# Fitting a nanobody to O-succinylbenzoate synthase

A protein surface that mixes oily side chains with exposed backbone sets a binder two tasks. The binder must cover the nonpolar groups closely, and it must replace the hydrogen bonds that polar groups lose when water leaves. This site on O-succinylbenzoate synthase from Bacillales has such a mixture, spread over helices, strands and loops. All structures and binding effects described here are computed, and none has been measured.

Target sequence: MLTNCSNHLQIFTEQTPFLSVSRIELFVIPALAVDATGHRVCLRLTSNQGIGWSELFASDTEDTIDLDRWSDLLQSFIGSVPLAPLDHFQYDKTDQDGRIIELFATAAQHILANSADSSTYKTNLEESVLRQRSVSYVSLD

Starting nanobody (VHH): QLQLVESGGGLVQAGGSMRLSCAASRNIKNFFVGWHRQAPGKQRELVAKIILSFTGYADSVKGRFTISRDNTKNTVYLQMNSLKVEDTAVYYCAAIKTNAEVLYWGQGTQVTVSS

Folding the sequences together gives this model.
């Protein structure tokens, strides 16, 4: 029926909460599917409030992975990221710049939703497997 | 450090159109930029925002207002169509870098919509 989206925008203010981002990592992993080939692009976001994760699938035939461009864009989010401006953006899903910013925002939301401490134990084991499977890896700080 | 100057406001009839400009003193590629407005006796509200090619709009202006940017001119625009009397306000642009805590404001430009 009526979707009363929370489309109210928060004003820009210096009193908004900030997320202190110290590290952003990308893991590019071949994706094995019966009728589709491509890569998973996993983002790990390290902050003063914990670690967040997000991922997208990049099809070999329909998508472009430009790690240099994506790294340049993500470098802009190392530091004190204001949280209020990040909410309620719209983008064209074919826009590759948009996909990487959405990937970042999703990982940030994961941190905010999961401020529980229990997730830190799994990081070392998953990181080792992710790095071993990655055909490309980027670390930004 | 960063200066923002709004222009393009004025008097317009209801149903008309107007384009506001927010000229920045330097490159704002990595800034969130937002158009805010404050009507007499009302709280300031954000009506549109942009980062790179991403935009966001308040429900009250969605479909009528379009925010855009020209990075070669360090300028952010607000195209306002189908203007209503309730759009009457002082319009301010504001910018905050994606990784910094300092918020910058322009001085504002008056928009008056007559019936």
């Amino acid at each position: 029926m009526l979707t009363n989206c929370s489309n109210h925008l928060q004003i820009f203010t210096e009193q908004t909460p900030f997320l202190s981002v110290s590290r952003i990592e990308l893991f590019v992993i071949p994706a094995l599917a019966v009728d589709a080939t491509g890569h998973r692009v996993c983002l790990r976001l390290t902050s003063n409030q914990g670690i967040g994760w997000s991922e997208l699938f990049a099809s070999d035939t329909e998508d472009t992975i430009d790690l240099d461009r994506w790294s340049d864009l993500l470098q802009s989010f190392i530091g004190s990221v204001p949280l209020a401006p990040l909410d309620h953006f719209q983008y064209d899903k074919t826009d590759q710049d948009g996909r990487i910013i959405e990937l970042f925002a999703t990982a940030a939301q994961h941190i905010l939703a999961n401020s529980a401490d229990s997730s830190t134990y799994k990081t070392n084991l998953e990181e080792s497997v992710l790095r071993q499977r990655s055909v490309s890896y980027v670390s930004l700080d | 450090q960063l200066q923002l100057v709004e222009s393009g406001g004025g008097l317009v009839q209801a149903g008309g159109s107007m384009r506001l400009s927010c000229a920045a003193s330097r490159n704002i590629k990595n800034f969130f930029v937002g158009w805010h407005r404050q009507a007499p006796g009302k709280q300031r509200e954000l009506v549109a925002k942009i980062i790179l090619s991403f935009t966001g709009y308040a429900d009250s202006v969605k479909g009528r207002f379009t925010i855009s940017r020209d990075n070669t001119k360090n300028t952010v625009y607000l195209q306002m169509n189908s203007l209503k009397v309730e759009d009457t306000a002082v319009y301010y642009c504001a910018a905050i870098k994606t990784n910094a805590e300092v918020l910058y404001w322009g001085q504002g430009t008056q928009v008056t919509v007559s019936s």

Residues are numbered sequentially along each chain, without an antibody numbering scheme. The nanobody meets the target with its three binding loops, CDR1 to CDR3, and part of its framework. Each mutant is built from the best design so far and compared with it.

## A58F

Binder Ala58, in CDR2, only grazes target Asn7 and Leu9. The predicted consequence of swapping it for phenylalanine is a large loss of binding, so alanine stays. The mutant has no reliable bound model, but there may be too little room here for a ring.

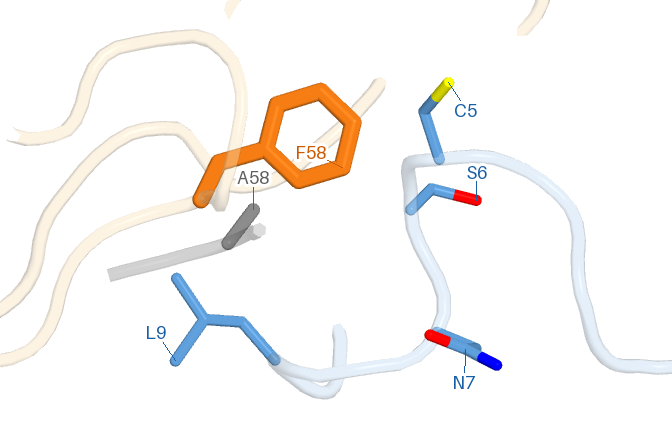
A58F, with the old side chain in gray, the new one in orange, and target Cys5, Ser6, Asn7 and Leu9 in blue. Here and below, any dashes link polar atoms that lie close in one sampled model; the description keeps to bonds found in a majority of the models.

## N99V

Binder Asn99, in CDR3, lies against target residues Ser76 through Gly79 and hydrogen-bonds to the backbones of Ser76, Ile78 and Ser80. Valine is expected to make the binder far less sticky and is not kept. Its placement is uncertain, though a likely problem is that a hydrocarbon side chain offers the target backbone no polar partner.

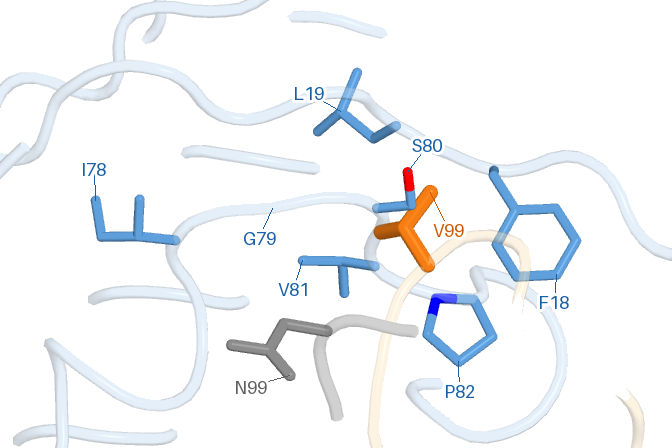
N99V overlaid on the earlier design's pose, near target Phe18 and Ile78 through Pro82.

## L52F

Binder Leu52, in CDR2, rests on the target's helical residues Leu73 and Ile101. With phenylalanine here, the binder is predicted to engage more tightly, and it becomes the best design so far.

The ring touches target Leu73 and Phe77. Neighboring contacts shift too, and binder Ser53 loses its hydrogen bond to target Asp95. The new aromatic pairing plausibly outweighs that cost.

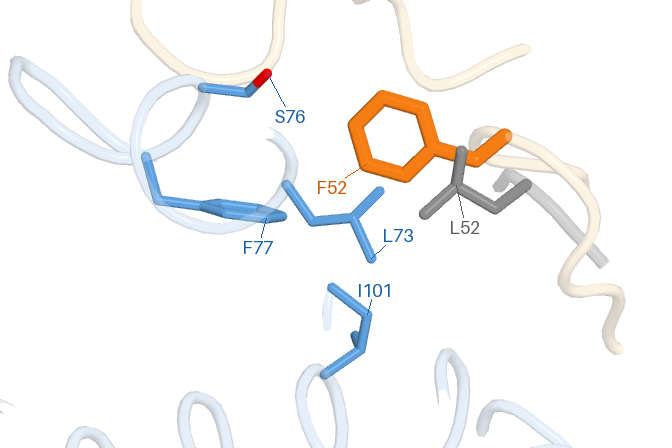
L52F beside target Leu73, Ser76, Phe77 and Ile101.

## F32Y

Binder Phe32, in CDR1, sits among target Phe12, Phe77, Pro82, Pro85, Leu86 and Phe89. The prediction is that tyrosine greatly weakens binding, so phenylalanine remains.

The new ring loses target Phe77 and Pro82, while binder His36, Leu46 and Leu103 each lose an interaction with the target loop carrying Phe12. The added hydroxyl probably fits poorly in these nonpolar surroundings and disturbs the wider interface.

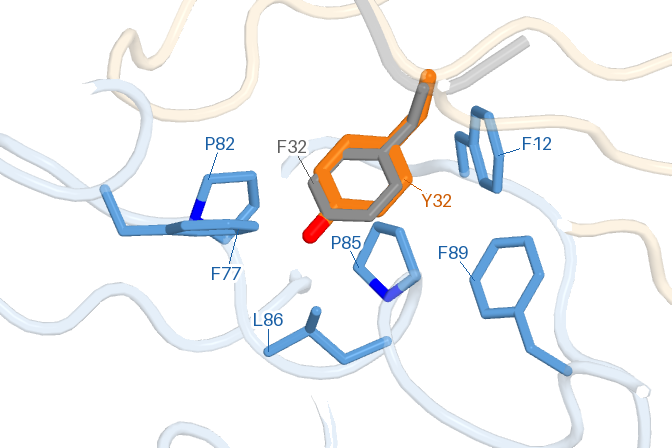
F32Y among target Phe12, Phe77, Pro82, Pro85, Leu86 and Phe89.

## T98Y

Binder Thr98, in CDR3, touches target Ser76 and Phe77 and hydrogen-bonds to the Ser76 backbone. For tyrosine, the computed effect on complex formation is a large loss, and the swap is dropped. No dependable pose emerges. Tyrosine also has a hydroxyl, but presumably holds it too far out to make the same bond.

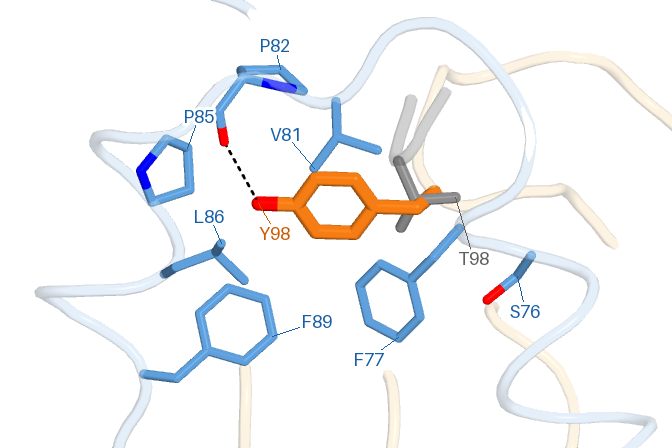
T98Y with nearby target residues, including Ser76, Phe77, Val81 and Pro82.

## T55S/G56E

In CDR2, binder Thr55 makes a backbone-to-backbone hydrogen bond with target Gln90, and binder Gly56 brushes target Leu9 and His88 through Gln90. Serine and glutamate together render the binder much less sticky in the calculation, and neither is kept.

The complex cannot be modelled with confidence. A side chain at position 56 might push the paired backbones apart, but the effects of the two swaps cannot be separated.

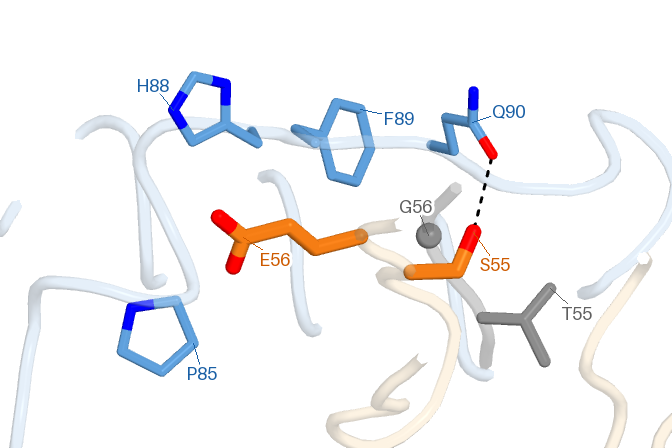
T55S/G56E near target Pro85, His88, Phe89 and Gln90.

## F52M

Binder Phe52 contacts target Leu73 and Phe77. The mutant bearing methionine is predicted to hold the target less tightly than the best design so far, so the ring stays.

Methionine keeps target Leu73 but misses Phe77, although binder Ser53 regains its bond to target Asp95. Leucine also missed Phe77, which supports the idea that reaching this ring is phenylalanine's advantage.

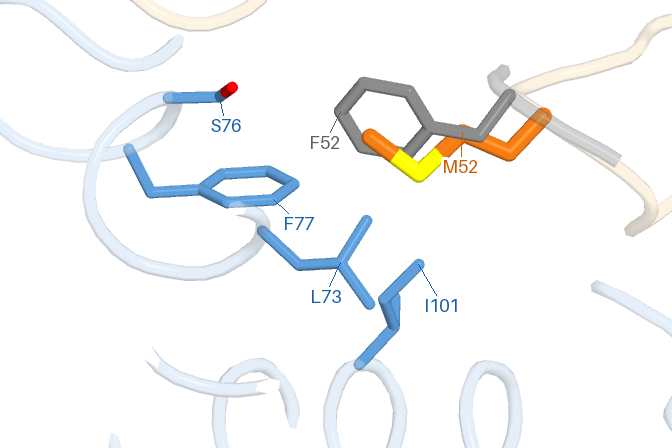
F52M beside target Leu73, Ser76, Phe77 and Ile101.

## N99D

In the best design so far, binder Asn99 touches target Ser76, Ile78 and Gly79 and hydrogen-bonds to the backbones of Ile78 and Ser80. Modelling suggests that aspartate sharply weakens binding, so asparagine is retained.

There is no trustworthy pose to inspect. Aspartate has nearly the same shape, but it is charged and, like valine, lacks a side-chain hydrogen-bond donor. That shared lack may explain both results.

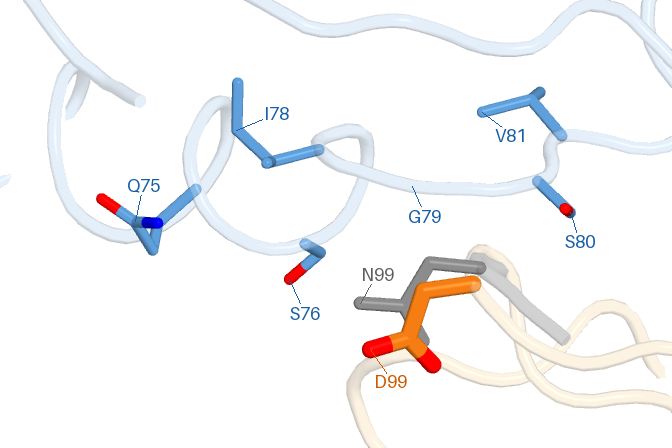
N99D near target Gln75, Ser76 and Ile78 through Val81.

## K49I

Binder Lys49, in CDR2, lies against target Phe12 and Phe89 and hydrogen-bonds to the backbones of Pro85 and Asp87. The expected result of isoleucine is a large drop in binding, and lysine stays.

The mutant's binding geometry is unresolved. Lysine probably does two jobs, covering rings with its carbon chain and satisfying carbonyls with its amine. Isoleucine could do only the first.

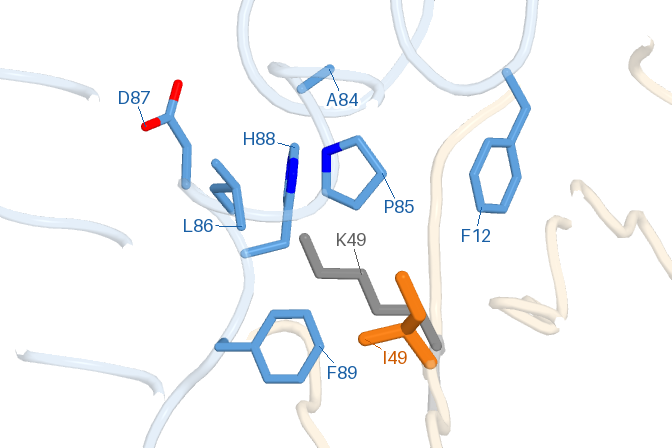
K49I with target Phe12 and Ala84 through Phe89.

## F54P

Binder Phe54, in CDR2, currently leans on target Asp95, Asp97, Gly98 and Ile101. Proline is predicted to leave the binder far less sticky and is set aside. No convincing complex is found. Proline restricts the backbone and removes its NH group, so it may distort this loop.

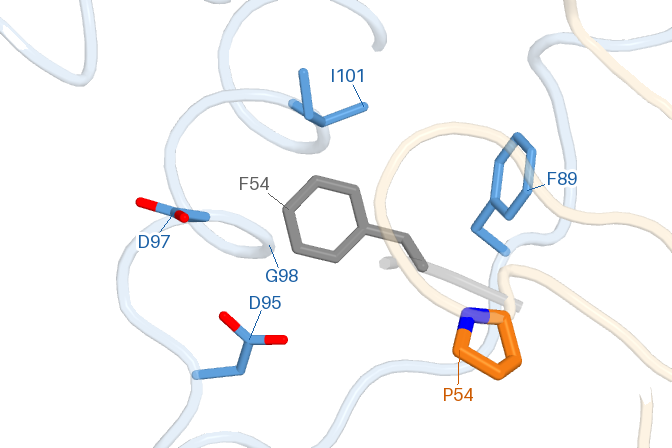
F54P overlaid on the earlier design's pose, with target Phe89, Asp95, Asp97, Gly98 and Ile101.

## G56S/T98L

Serine replaces binder Gly56, which skims target Leu9 and His88 through Gln90. Leucine replaces binder Thr98, which bonds to the target's Ser76 backbone and touches Phe77. This mutant is computed to engage much less tightly than the best design so far and is discarded.

Its pose is uncertain. Crowding at position 56, the missing hydroxyl at 98, or both could be responsible.

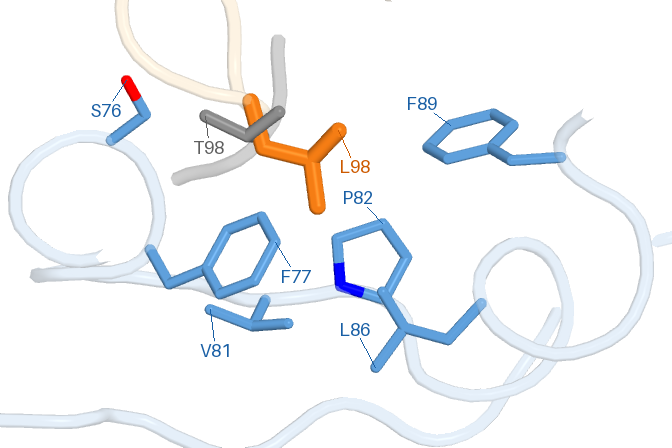
The T98L swap of this pair, near target residues including Ser76, Phe77, Val81 and Pro82.

## I51L

Binder Ile51, in CDR2, touches target Phe89. The prediction is that leucine strengthens binding, and this mutant, which also carries L52F, becomes the best design so far.

Leucine reaches both Phe77 and Phe89 on the target, while binder Phe32 gives up its Phe77 contact. Moving the branch point one carbon outward seems to let a side chain of the same size bridge two rings.

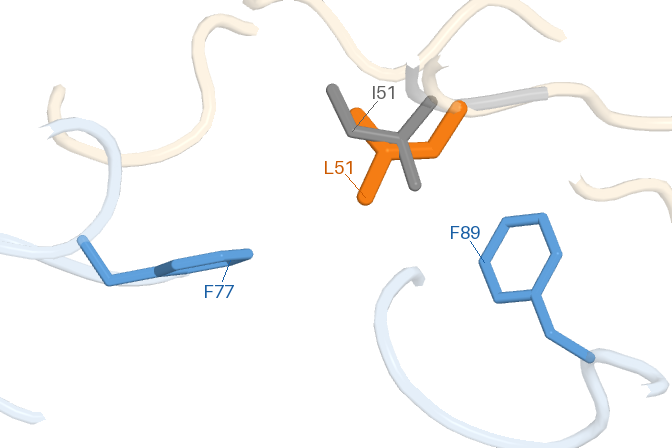
I51L with target Phe77 and Phe89.

## A94Y

Binder Ala94, at the base of CDR3, makes only glancing contact with target Phe12. The modelled consequence of tyrosine is a loss of binding, so alanine is kept.

Tyrosine does settle against target Phe12, but binder Phe32 loses its contact with that residue and binder His36 loses its bond to the Phe12 backbone. Binder Leu46 also parts from target Leu9. The new contact apparently displaces more useful ones.

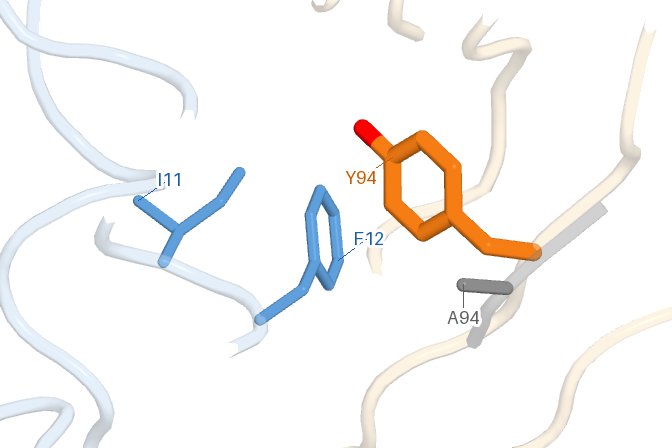
A94Y beside target Ile11 and Phe12.

## T98L

Leucine now replaces binder Thr98 as a single swap, at the spot where threonine touches target Ser76 and Phe77 and bonds to the Ser76 backbone. It is predicted to make the binder far less sticky and is not carried forward.

Leucine touches both target residues but makes no hydrogen bond. Among other losses, binder Ala100 no longer pairs with the backbone of target Ser80. Threonine may therefore help position this whole stretch of CDR3.

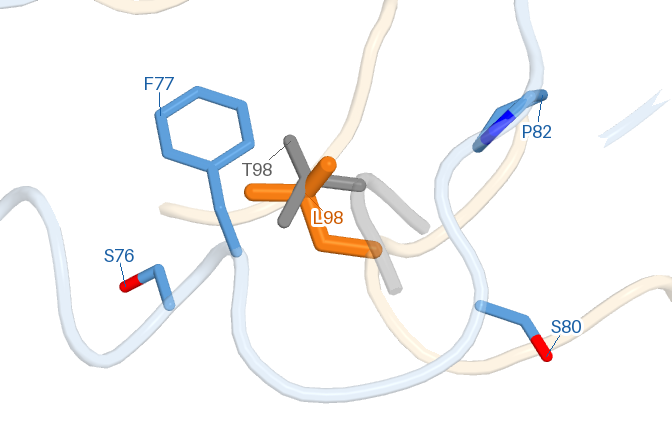
T98L with target Ser76, Phe77, Ser80 and Pro82.

## T98I

Isoleucine branches at the same carbon as binder Thr98, the partner of target Ser76 and Phe77. The binder bearing it is expected to engage far less tightly than the best design so far, so threonine stays.

Both packing contacts survive, but the hydrogen bond disappears and binder Asn99 no longer rests on target Ser76. Taken with tyrosine and leucine, this suggests that the position needs a small side chain with a hydroxyl close to the backbone.

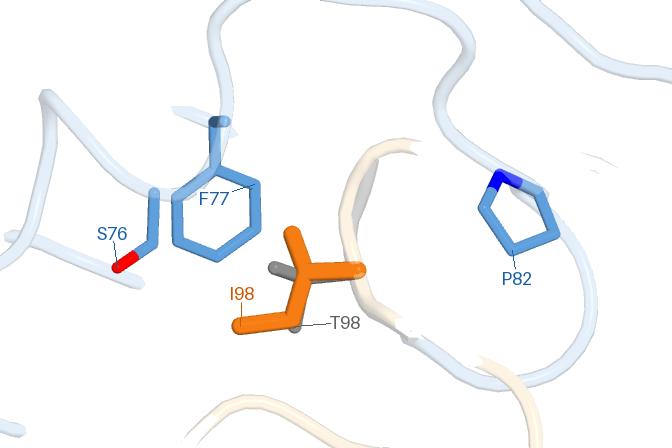
T98I with target Ser76, Phe77 and Pro82.

## F54V/V102T

Binder Phe54 now contacts target Phe89, Tyr91, Asp95, Asp97, Gly98 and Ile101, while binder Val102, in CDR3, just reaches target Glu14. The calculation indicates that swapping them for valine and threonine strengthens binding, and both join the best design so far.

Val54 keeps target Phe89, Tyr91 and Gly98, and Thr102 remains peripheral. Binder Phe52 gains target Ile101, and binder Ser53 bonds to target Asp95 again. A smaller residue at 54 may let its neighbors settle, and threonine may suit the interface edge, but neither swap is tested alone.

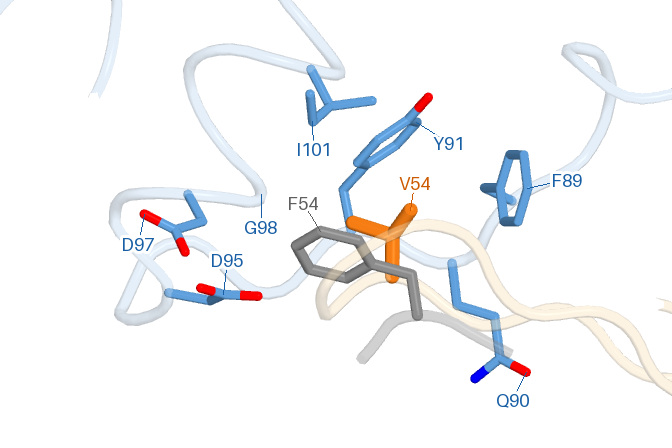
The F54V swap among target residues including Phe89, Tyr91, Asp95, Gly98 and Ile101.

## K49R/I96L

Binder Lys49 touches target Phe12 and Phe89 and bonds to the Pro85 and Asp87 backbones. Binder Ile96, in CDR3, touches target Phe12, Phe18 and Pro82. With arginine and leucine in their places, the predicted effect on complex formation is a loss, and neither is kept.

Arginine adds contacts with target Leu9 and His88 and moves one hydrogen bond from Asp87 to His88, while leucine loses target Phe18. CDR2 picks up some other contacts, but binder Asn99 and Glu101 lose hydrogen bonds to target Ser76 and Ser80, respectively. The CDR3 losses may outweigh the gains, though either swap could cause them.

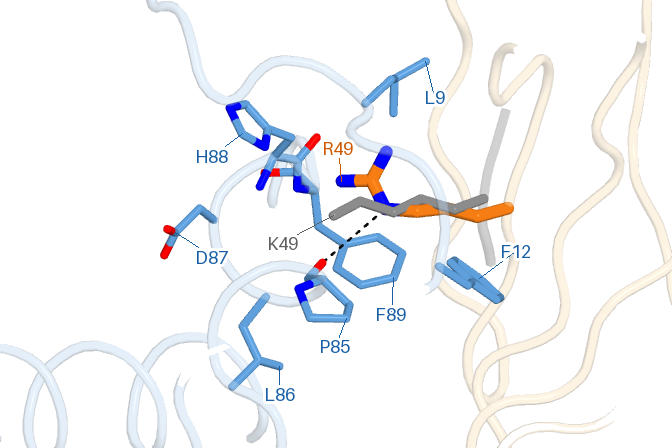
The K49R swap with target Leu9, Phe12 and Pro85 through Phe89.

## The best design overall

The highest-ranked design carries I51L/L52F/F54V/V102T. It is predicted to bind far better than the starting nanobody, and its interface is modelled with confidence.

Final sequence: QLQLVESGGGLVQAGGSMRLSCAASRNIKNFFVGWHRQAPGKQRELVAKILFSVTGYADSVKGRFTISRDNTKNTVYLQMNSLKVEDTAVYYCAAIKTNAETLYWGQGTQVTVSS

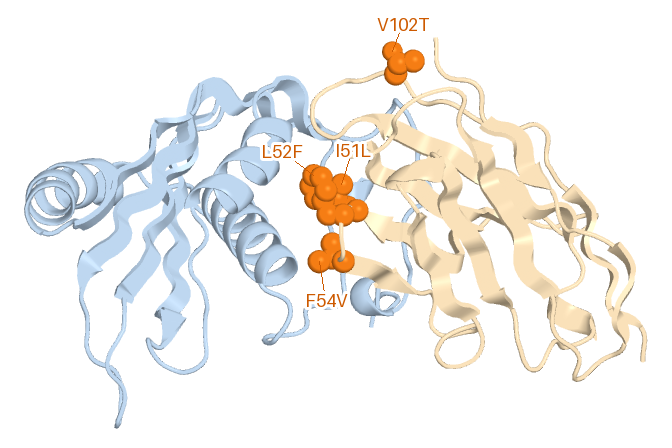
The final complex, with the target in pale blue, the binder in pale orange and the I51L/L52F/F54V/V102T side chains as orange spheres.

## What this target wants from a binder

The predictions favor a closely fitted nonpolar center. Binder Phe32 and Ile96 cover the region around target Phe12 and Pro82, with binder His36, Leu46 and Leu103 also surrounding Phe12. In CDR2, leucine at 51 and phenylalanine at 52 are preferred, both reaching target Phe77. Valine at 54 is favored in combination with threonine at 102.

Around that center, the models favor well-placed hydrogen-bond donors for the target's backbone: binder Lys49 for Pro85 and Asp87, binder Thr98 for Ser76, and binder Asn99 for Ser76 and Ile78. Binder Thr55 and Ala100 add backbone pairing with target Gln90 and Ser80.

On the binder, the predictions argue against replacing those donors with hydrocarbons, and against aspartate at 99, tyrosine at 32 or 98, proline at 54, and large rings at 58 or 94. Keeping Gly56 and Ile96 is prudent, although each is changed only alongside another swap. Extra contact appears to help only when the surrounding packing and backbone hydrogen bonds largely survive.